Student: Which surface of the target does this nanobody cover? The target is a cyanobacterial IS204/IS1001/IS1096/IS1165 transposase zinc-finger domain-containing protein, or possibly one domain of it.

Target: MQPLLTKLLNLPGVEVEDYYDLGDQLILDVEAQTDRATCPRCHQDSHHVHQNHPYLVRDLSISDRTVLLRVNRRQFKCLTFGKPFSEPLNFVGKRRKHTDRFCKAMVQQLIHSDAHNVAMNNGLTDEEVASIVKYIAKKT

Starting binder: QVQLVESGGGLVQPRGSLRLSCAASGFTSDNALMSWYRQAPGKEREMVSTIFSGGDYENYSDSVKGRFTISRDNAKNTVYLHMNSLKPEDTAVYYCNAFEKKNTPWGQGTQVTVSS

Backbone model:
């Protein structure tokens, strides 16, 4: 566990377990701090972790270094219906490749620029920027 | 226990090509970060390229961008480094490593020598 990196990351409800320094990129292993998740079907808490499937999510850069989170999104088993469900995360949307705060930062850059410039400056495709805009518009 | 065996090194002319292989055994492949590093005599080991087997992520050091390509064959538990446009500066022992756990041991490496 990395308590200083957890504070520096400043993602609520998340702990940094480990890190990997790849030079211009930094990968942080993160987990949610809770031991349970609420089933969206029966609305009861479960402590029964079914499985994990980590994936990479891009977050805001730190000192010009690209930050990627290796997210260990847990699946819990619903104790009422027996079906698995994924824990909700408050910092990244379902199946999104960028944290919500990264997406909001891209939208903020569009106030004074265009989508192609935002894509170029952030190592994104034009399609990724368009997807981010659509996603943030739905959240508001 | 994860074991990594590097192979495919050799002597090559400048602007030539080589493909390095990193065969892993005892390894579960779904969520690993696999990296190639290199170490020239008298220099520190440096990252060359990294791939994430669980998704779309590849990274390259600036010195090799556009010339090297990393890839993975999940069925064979093997990571490749395809090296093109080789330069004498690429001469080094190349190592692979797996970040399944923090303390994955280094392999023995494979020598790449680019003649002047």
């Amino acid at each position: 566990m990395q308590p200083l990196l957890t504070k520096l990351l400043n993602l609520p409800g998340v702990e940094v377990e480990d890190y990997y320094d790849l030079g211009d990129q930094l990968i942080l292993d993160v987990e949610a701090q809770t031991d349970r998740a609420t089933c969206p079907r029966c609305h009861q808490d479960s402590h029964h972790v079914h499985q994990n499937h980590p994936y990479l999510v891009r977050d805001l850069s730190i000192s010009d270094r690209t930050v990627l989170l290796r997210v260990n999104r847990r699946q819990f088993k619903c104790l009422t219906f027996g079906k698995p469900f994924s824990e909700p995360l408050n910092f990244v949307g379902k199946r999104r490749k960028h944290t919500d705060r990264f997406c909001k930062a891209m939208v903020q850059q569009l106030i004074h620029s265009d989508a192609h410039n935002v894509a170029m400056n952030n190592g994104l495709t034009d399609e990724e920027v368009a997807s981010i805009v659509k996603y943030i518009a739905k959240k508001t | 226990q994860v074991q990594l065996v590097e192979s495919g090194g050799g002597l090559v002319q400048p602007r030539g090509s080589l493909r390095l292989s990193c065969a892993a055994s005892g390894f579960t492949s779904d969520n690993a970060l696999m990296s190639w590093y290199r170490q020239a005599p008298g220099k520190e080991r440096e990252m060359v390229s990294t791939i994430f087997s669980g998704g779309d992520y590849e990274n390259y050091s600036d010195s090799v961008k556009g010339r090297f390509t990393i890839s993975r064959d999940n069925a064979k538990n093997t990571v490749y480094l395809h090296m093109n446009s080789l330069k004498p500066e690429d001469t080094a022992v190349y190592y692979c490593n797996a970040f399944e756990k923090k303390n994955t041991p280094w392999g023995q490496g494979t020598q790449v020598t680019v003649s002047s």

Tutor: It covers a mostly β-strand face, where the target's Tyr20, Leu22, Ile27, Leu56 and Leu68 offer hydrophobic surface among the polar Asp18, Asp24, Gln25 and Arg70. All structures and binding outcomes here are computed, not measured. Numbering runs sequentially along each chain, with no antibody scheme. Mutations are in the binder, and each variant is compared with the reference, the best design so far.

Student: Will the target be bound less tightly after p.Ala32Ser?

Tutor: No, about equally tightly, by prediction. Either side chain only grazes target Arg70 from CDR1, and the added hydroxyl finds no evident partner. The starting design remains the reference.

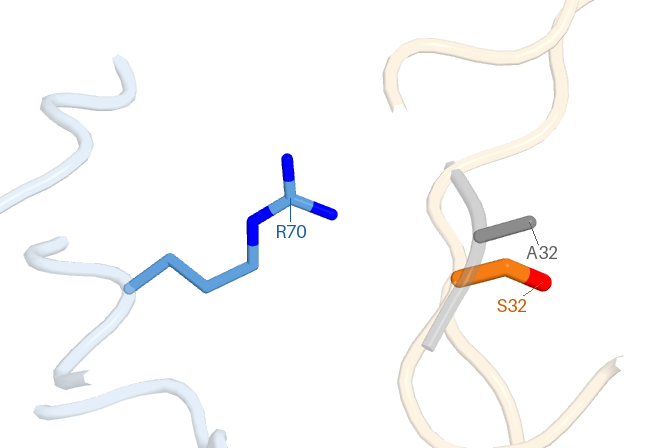
Position 32 in p.Ala32Ser beside Arg70, with the old side chain gray, the new one orange and target residues blue. Here and below, any dashes link polar atoms that lie close in one sampled model; the discussion ignores those that don't recur across predictions.

Student: How does p.Phe99Val change affinity?

Tutor: It raises predicted affinity, making this the reference. In CDR3, phenylalanine lies against target Tyr20, whereas valine also reaches Leu22 and Ile27, keeping the backbone hydrogen bond to Arg70. The binder shifts: its Leu33 trades target Ile27 and Arg70 for Leu56, and its Tyr37 hydrogen-bonds to target Gln25. The compact side chain probably lets the hydrophobic surfaces settle together.

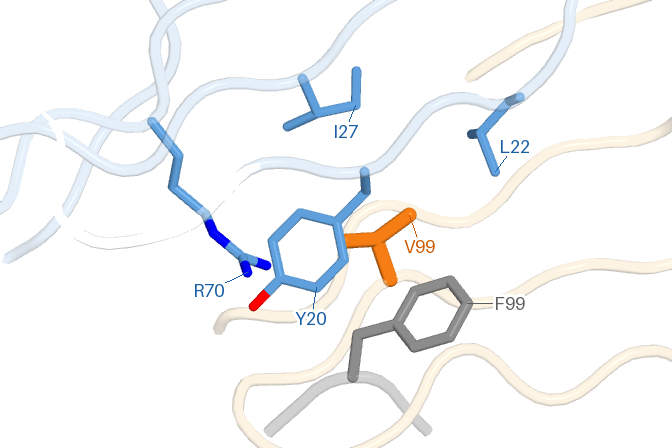
The p.Phe99Val site with target Tyr20, Leu22, Ile27 and Arg70.

Student: Would p.Thr50Val/p.Asp56Lys hurt the binder's grip?

Tutor: Yes, predicted binding is far weaker, with no reliable placement of the binder. In the reference's CDR2, Thr50 hydrogen-bonds to target Gln25, and Asp56 makes a backbone hydrogen bond with target Lys97. Valine lacks threonine's hydroxyl, and lysine brings a like charge toward Lys97, so either could be responsible.

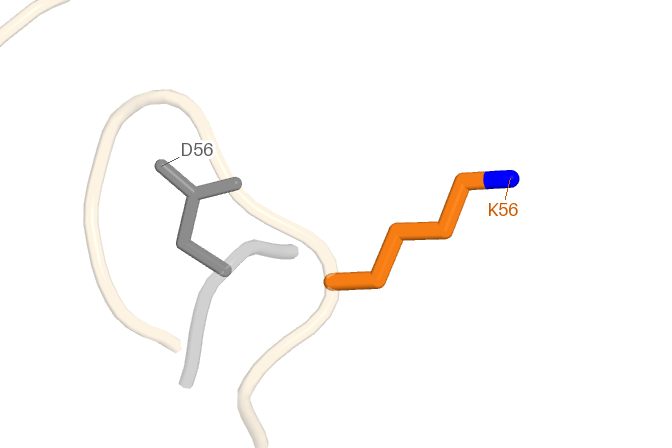
The p.Asp56Lys site laid onto the reference pose, with no target residue near enough to draw.

Student: What would you anticipate from p.Ala32Ser/p.Asn103Asp?

Tutor: A predicted improvement, and both mutations carry forward. Ser32 still grazes target Arg70, while CDR3's Asp103 brushes Tyr20, where asparagine had no consistent contact. Binder Leu33 gains target Ile27, Leu68 and Arg70, although binder Phe52 loses Arg70. Serine's earlier neutrality hints that aspartate matters, but that was in a different background.

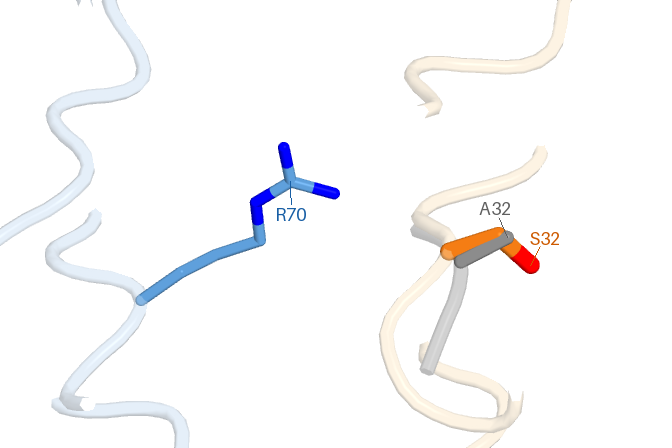
The p.Ala32Ser site beside target Arg70.

Student: Will binding be looser after p.Asp56Leu/p.Tyr57Phe?

Tutor: Yes, much looser in the prediction. Leucine replaces the backbone hydrogen bond to target Lys97 with nonpolar contact against Lys97 and Glu128. Residue 57 leaves the target's Leu56 and Leu68 for Arg58 and Thr66, and binder Val99 loses target Leu22. Exchanging hydrophobic partners for polar ones looks a poor trade.

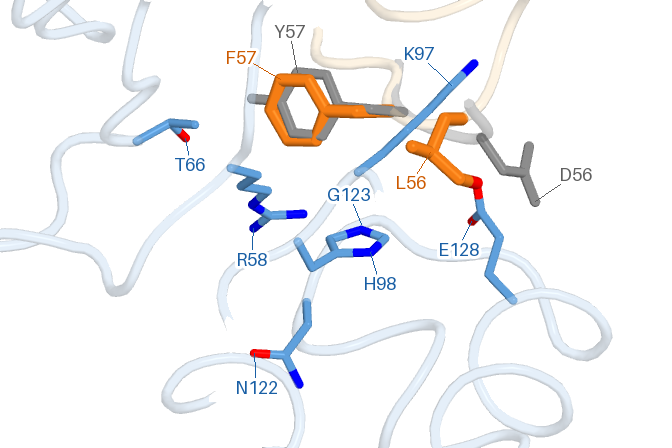
The p.Asp56Leu/p.Tyr57Phe sites, with the old binder laid onto the new pose, near target Arg58, Thr66, Lys97 and Glu128.

Student: What does p.Asp30Leu/p.Asn97Trp do to affinity?

Tutor: It lowers predicted affinity sharply. CDR1's Asp30 rests against target Pro54 and CDR3's Asn97 skims Leu22, but neither replacement keeps a lasting contact. The binder shifts, gaining contacts around target Gln25 while its Leu33 loses target Leu56 and Leu68. The added hydrophobic bulk seems to unseat it.

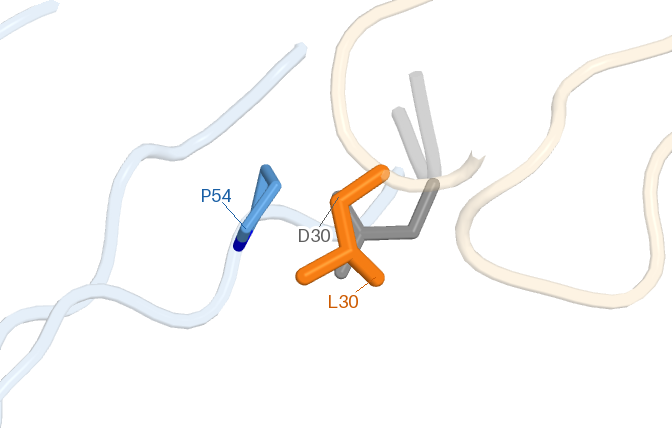
The p.Asp30Leu site near target Pro54.

Student: Would p.Gly54Met/p.Asp56Thr weaken the grip?

Tutor: Yes, the modelled grip is weaker. In CDR2, methionine loses glycine's slight contact with target Pro54, and threonine merely brushes Lys97 without the backbone hydrogen bond. Binder Leu33 and Val99 also lose partners. The loop may depend on glycine's flexibility or on the aspartate; this variant cannot separate them.

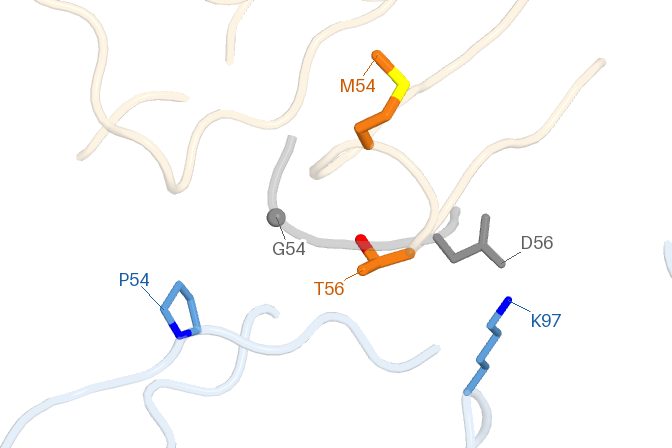
The p.Gly54Met/p.Asp56Thr sites with target Pro54 and Lys97.

Student: If you tried p.Phe52Trp/p.Ser53Ile, what would you expect?

Tutor: Better predicted binding, so this becomes the reference. Phe52 touches target Leu56, while tryptophan's larger ring spans Pro54, Tyr55 and Leu56. Neither residue at the neighboring CDR2 position 53 engages the target consistently. Broader coverage by tryptophan is a plausible reason, though isoleucine could help indirectly.

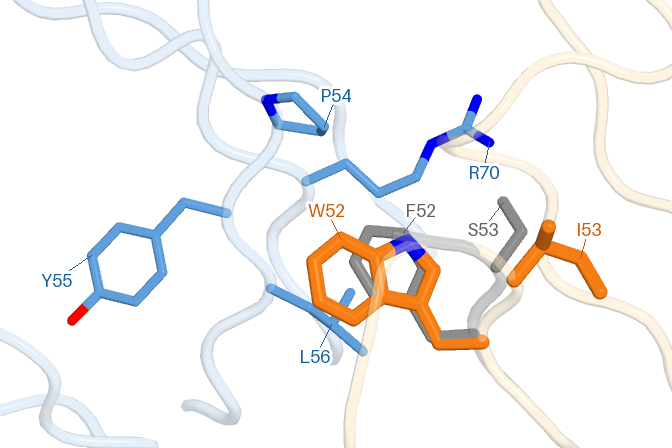
The p.Phe52Trp/p.Ser53Ile sites with target Pro54, Tyr55, Leu56 and Arg70.

Student: Will the target be held less tightly after p.Ser32Ala/p.Val99Phe?

Tutor: Yes, far less tightly, by prediction. Phenylalanine keeps target Tyr20 but loses Leu22, Ile27 and the backbone hydrogen bond to Arg70. Alanine skims target Leu56 instead of Arg70, and the whole binder moves. This fits the earlier preference for valine, though alanine may contribute.

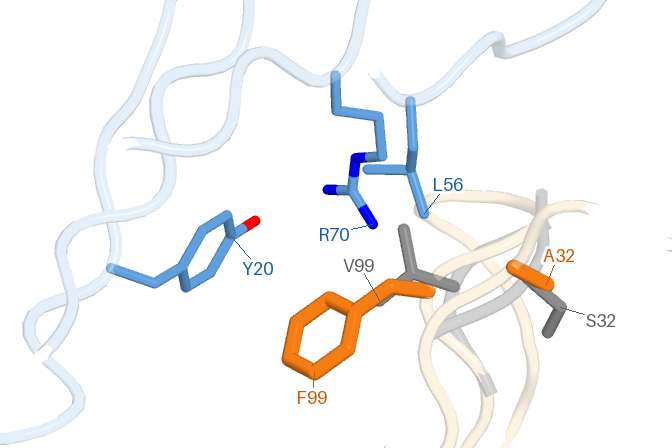
The p.Ser32Ala/p.Val99Phe sites, with the old binder laid onto the new pose, near target Tyr20, Leu56 and Arg70.

Student: How does p.Asn31Phe affect affinity?

Tutor: Predicted affinity falls steeply. This CDR1 position keeps its contact with target Pro54 and its backbone hydrogen bond to Arg70, and the ring adds contact with Arg70 and Asn72. However, binder Leu33 loses target Leu68, and binder Val99 loses target Ile27. Bulk at the edge may pry the hydrophobic center apart.

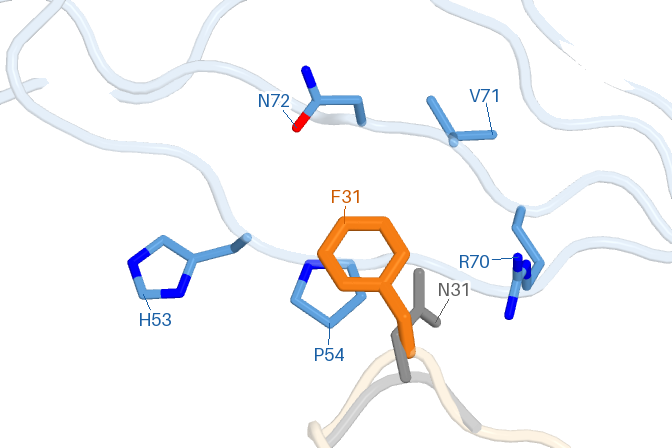
The p.Asn31Phe site with target Pro54, Arg70 and Asn72.

Student: Would p.Ser35Asp/p.Asp56Asn hurt binding?

Tutor: Yes, severely in the prediction, which settles on no dependable arrangement. In this reference, Ser35 in CDR1 only brushes target Gln25, and Asp56 only brushes target Lys97. Such light contacts explain little, although burying a carboxylate near target Leu22 could be costly.

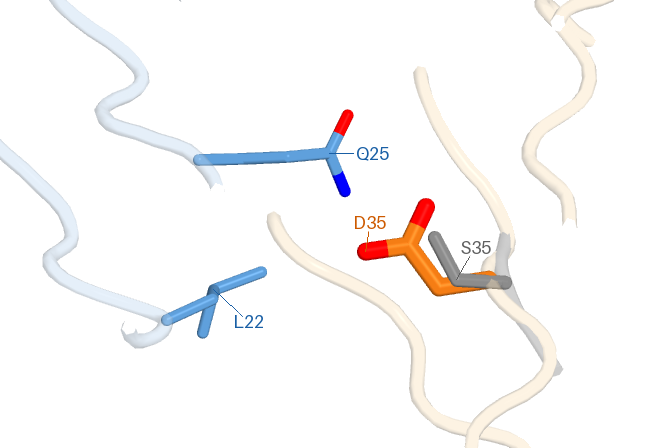
The p.Ser35Asp site laid onto the reference pose, with target Leu22 and Gln25.

Student: What outcome would you anticipate for p.Asn31Gln/p.Asp103Glu?

Tutor: A decline in predicted binding. Each side chain grows by a methylene and keeps its contacts, residue 31 with target Pro54 and Arg70, residue 103 faintly with Tyr20. Binder Val99 loses target Leu22, but the local contacts don't reveal why.

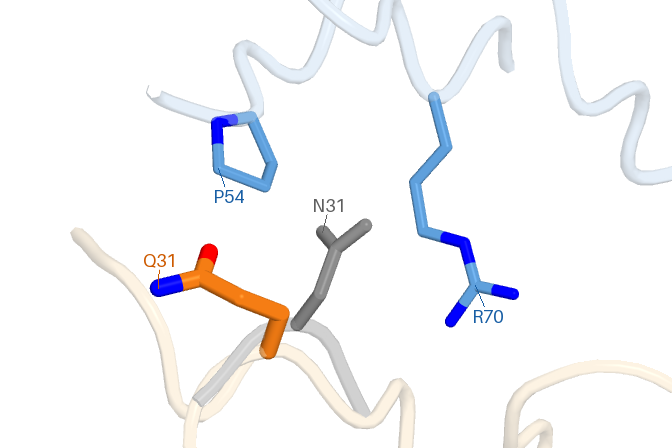
The p.Asn31Gln site with target Pro54 and Arg70.

Student: Will binding be less tight after p.Trp52Val/p.Lys102His?

Tutor: Yes, the prediction is far poorer, and the binder's position becomes uncertain. Valine is probably too small to cover target Pro54, Tyr55 and Leu56 as tryptophan does. In CDR3, Lys102 forms a salt bridge with target Asp18 and a backbone hydrogen bond with Tyr20; shorter, mostly neutral histidine is unlikely to keep that bridge. Either loss could matter.

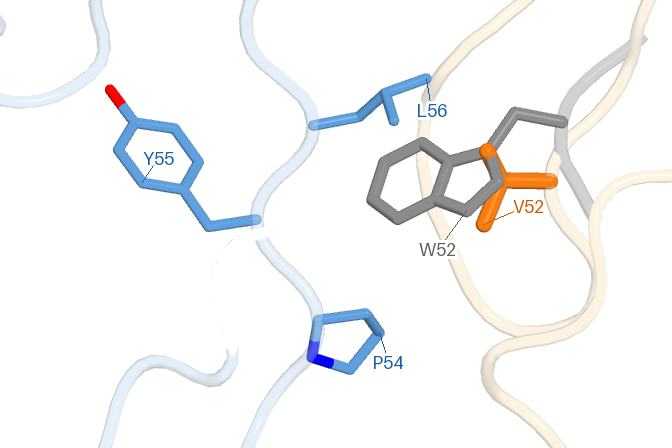
The p.Trp52Val site with target Pro54, Tyr55 and Leu56.

Student: How does p.Asp30Val/p.Ser35Tyr change affinity?

Tutor: It lowers computed affinity. Valine gives up a faint contact with target Pro54. Tyrosine reaches much further than serine, meeting target Leu22, Gln25 and Ile27 and hydrogen-bonding to Gln25. But the binder's framework Tyr37 trades its hydrogen bonds with target Gln25 and the Leu22 backbone for one with Asp24. The new ring may displace interactions worth more than its own.

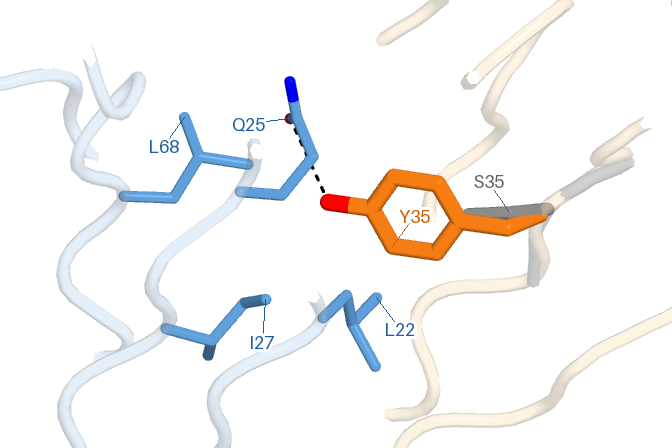
The p.Ser35Tyr site with target Leu22, Gln25, Ile27 and Leu68.

Student: Would p.Ser32Gly loosen the grip?

Tutor: Yes, predicted binding weakens. Both residues just skim target Arg70, so contacts don't explain it. Glycine may make CDR1 too flexible between the binder's Asn31 and Leu33.

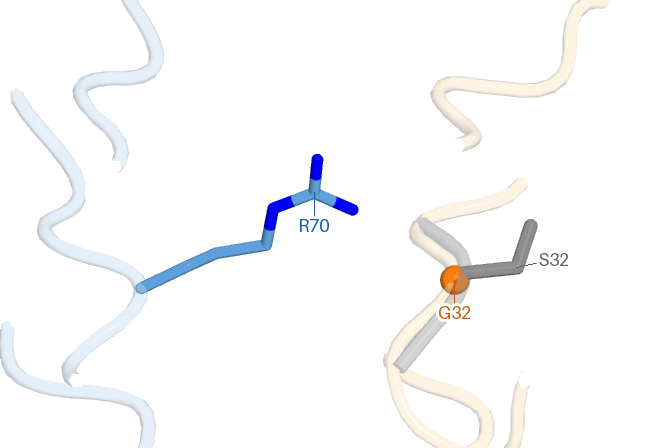
The p.Ser32Gly site beside target Arg70.

Student: If you tried p.Asn31Gln/p.Trp52Phe, what would follow?

Tutor: A predicted decline. Glutamine retains asparagine's contacts. Phenylalanine still reaches target Pro54, Tyr55 and Leu56 and adds Arg70, which binder Leu33 loses. So tryptophan is not the only ring able to span that patch. Since glutamine also appears in an earlier declining variant, the smaller ring cannot be singled out.

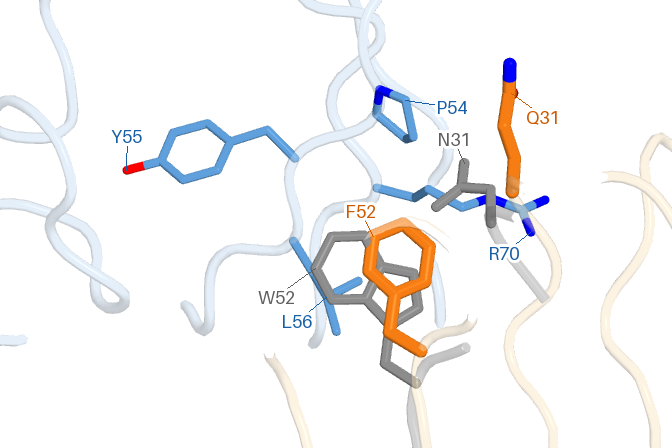
The p.Asn31Gln/p.Trp52Phe sites with target Pro54, Tyr55, Leu56 and Arg70.

Student: Will the target be bound less tightly after p.Leu33Lys?

Tutor: Yes, much less tightly in the model. From CDR1, leucine nestles among target Ile27, Leu56, Leu68 and Arg70, whereas lysine abandons them for Gln25. The binder shifts, and its Asn31 loses target Pro54 and Arg70. A positive charge presumably fits badly in a hydrophobic patch bordered by arginine.

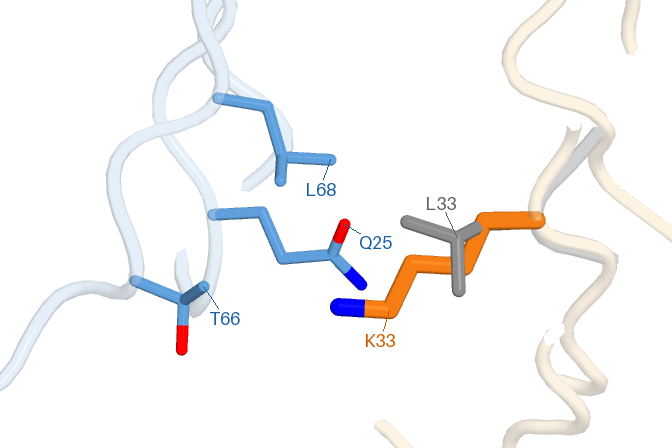
The p.Leu33Lys site, with the old binder laid onto the new pose, near target Gln25, Thr66 and Leu68.

Student: What does p.Lys101Asp/p.Asp103Pro do to affinity?

Tutor: Predicted affinity drops greatly, and no credible complex emerges. CDR3's Lys101 forms a salt bridge with target Asp18, which aspartate would likely turn into repulsion. Asp103 has little contact with target Tyr20, but proline could distort the loop, so the cause is unresolved.

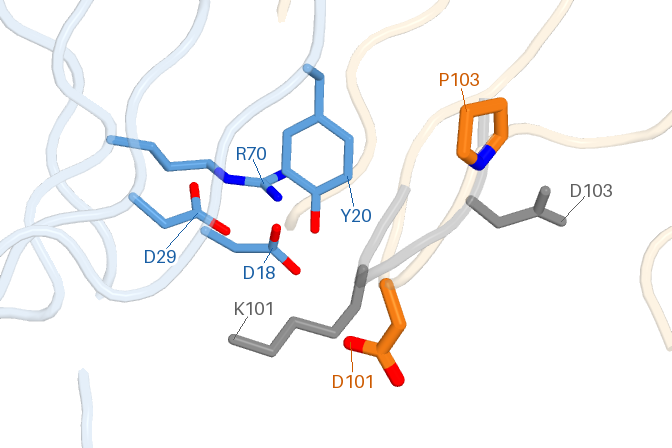
The p.Lys101Asp/p.Asp103Pro sites with target Asp18, Tyr20, Asp29 and Arg70.

Student: Which design comes out best overall?

Tutor: The one carrying p.Ala32Ser/p.Phe52Trp/p.Ser53Ile/p.Phe99Val/p.Asn103Asp. Its modelled interface is confident, and it is predicted to bind far better than the starting design.

Final binder: QVQLVESGGGLVQPRGSLRLSCAASGFTSDNSLMSWYRQAPGKEREMVSTIWIGGDYENYSDSVKGRFTISRDNAKNTVYLHMNSLKPEDTAVYYCNAVEKKDTPWGQGTQVTVSS

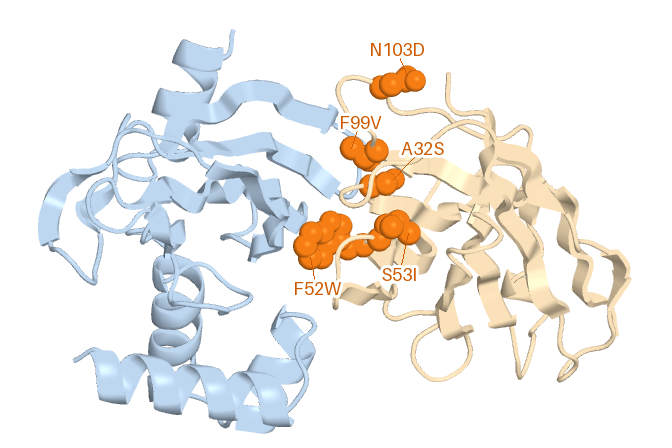
The final complex, with the target pale blue, the binder pale orange and side chains that differ from the start as orange spheres.

Student: What does this target want from a binder?

Tutor: The predictions favor a close-fitting hydrophobic center: binder Leu33 against target Ile27, Leu56 and Leu68, and compact Val99 against target Tyr20, Leu22 and Ile27. Single mutations support both choices. Alongside, they favor aromatic side chains on the binder, with Trp52 over target Pro54, Tyr55 and Leu56, and Tyr57 over target Leu56 and Leu68.

Around that center, the favored design has polar partners. Binder Tyr37 and Thr50 hydrogen-bond to target Gln25, binder Lys101 and Lys102 pair with target Asp18, and backbone hydrogen bonds link binder Asn31, Val99 and Glu100 to target Arg70. Evidence for these particular side chains comes mostly from paired mutations or the modelled contacts alone, so it is less firm.

The predictions argue against lysine at binder position 33, phenylalanine at 31 or 99, and glycine at 32. More tentatively, they discourage bulk at 35 or 97, charge at 35, removing the CDR3 lysines, and replacing Asp56, which is only ever changed alongside another residue. Extra contacts at one position do not appear to pay when they cost the binder its central fit.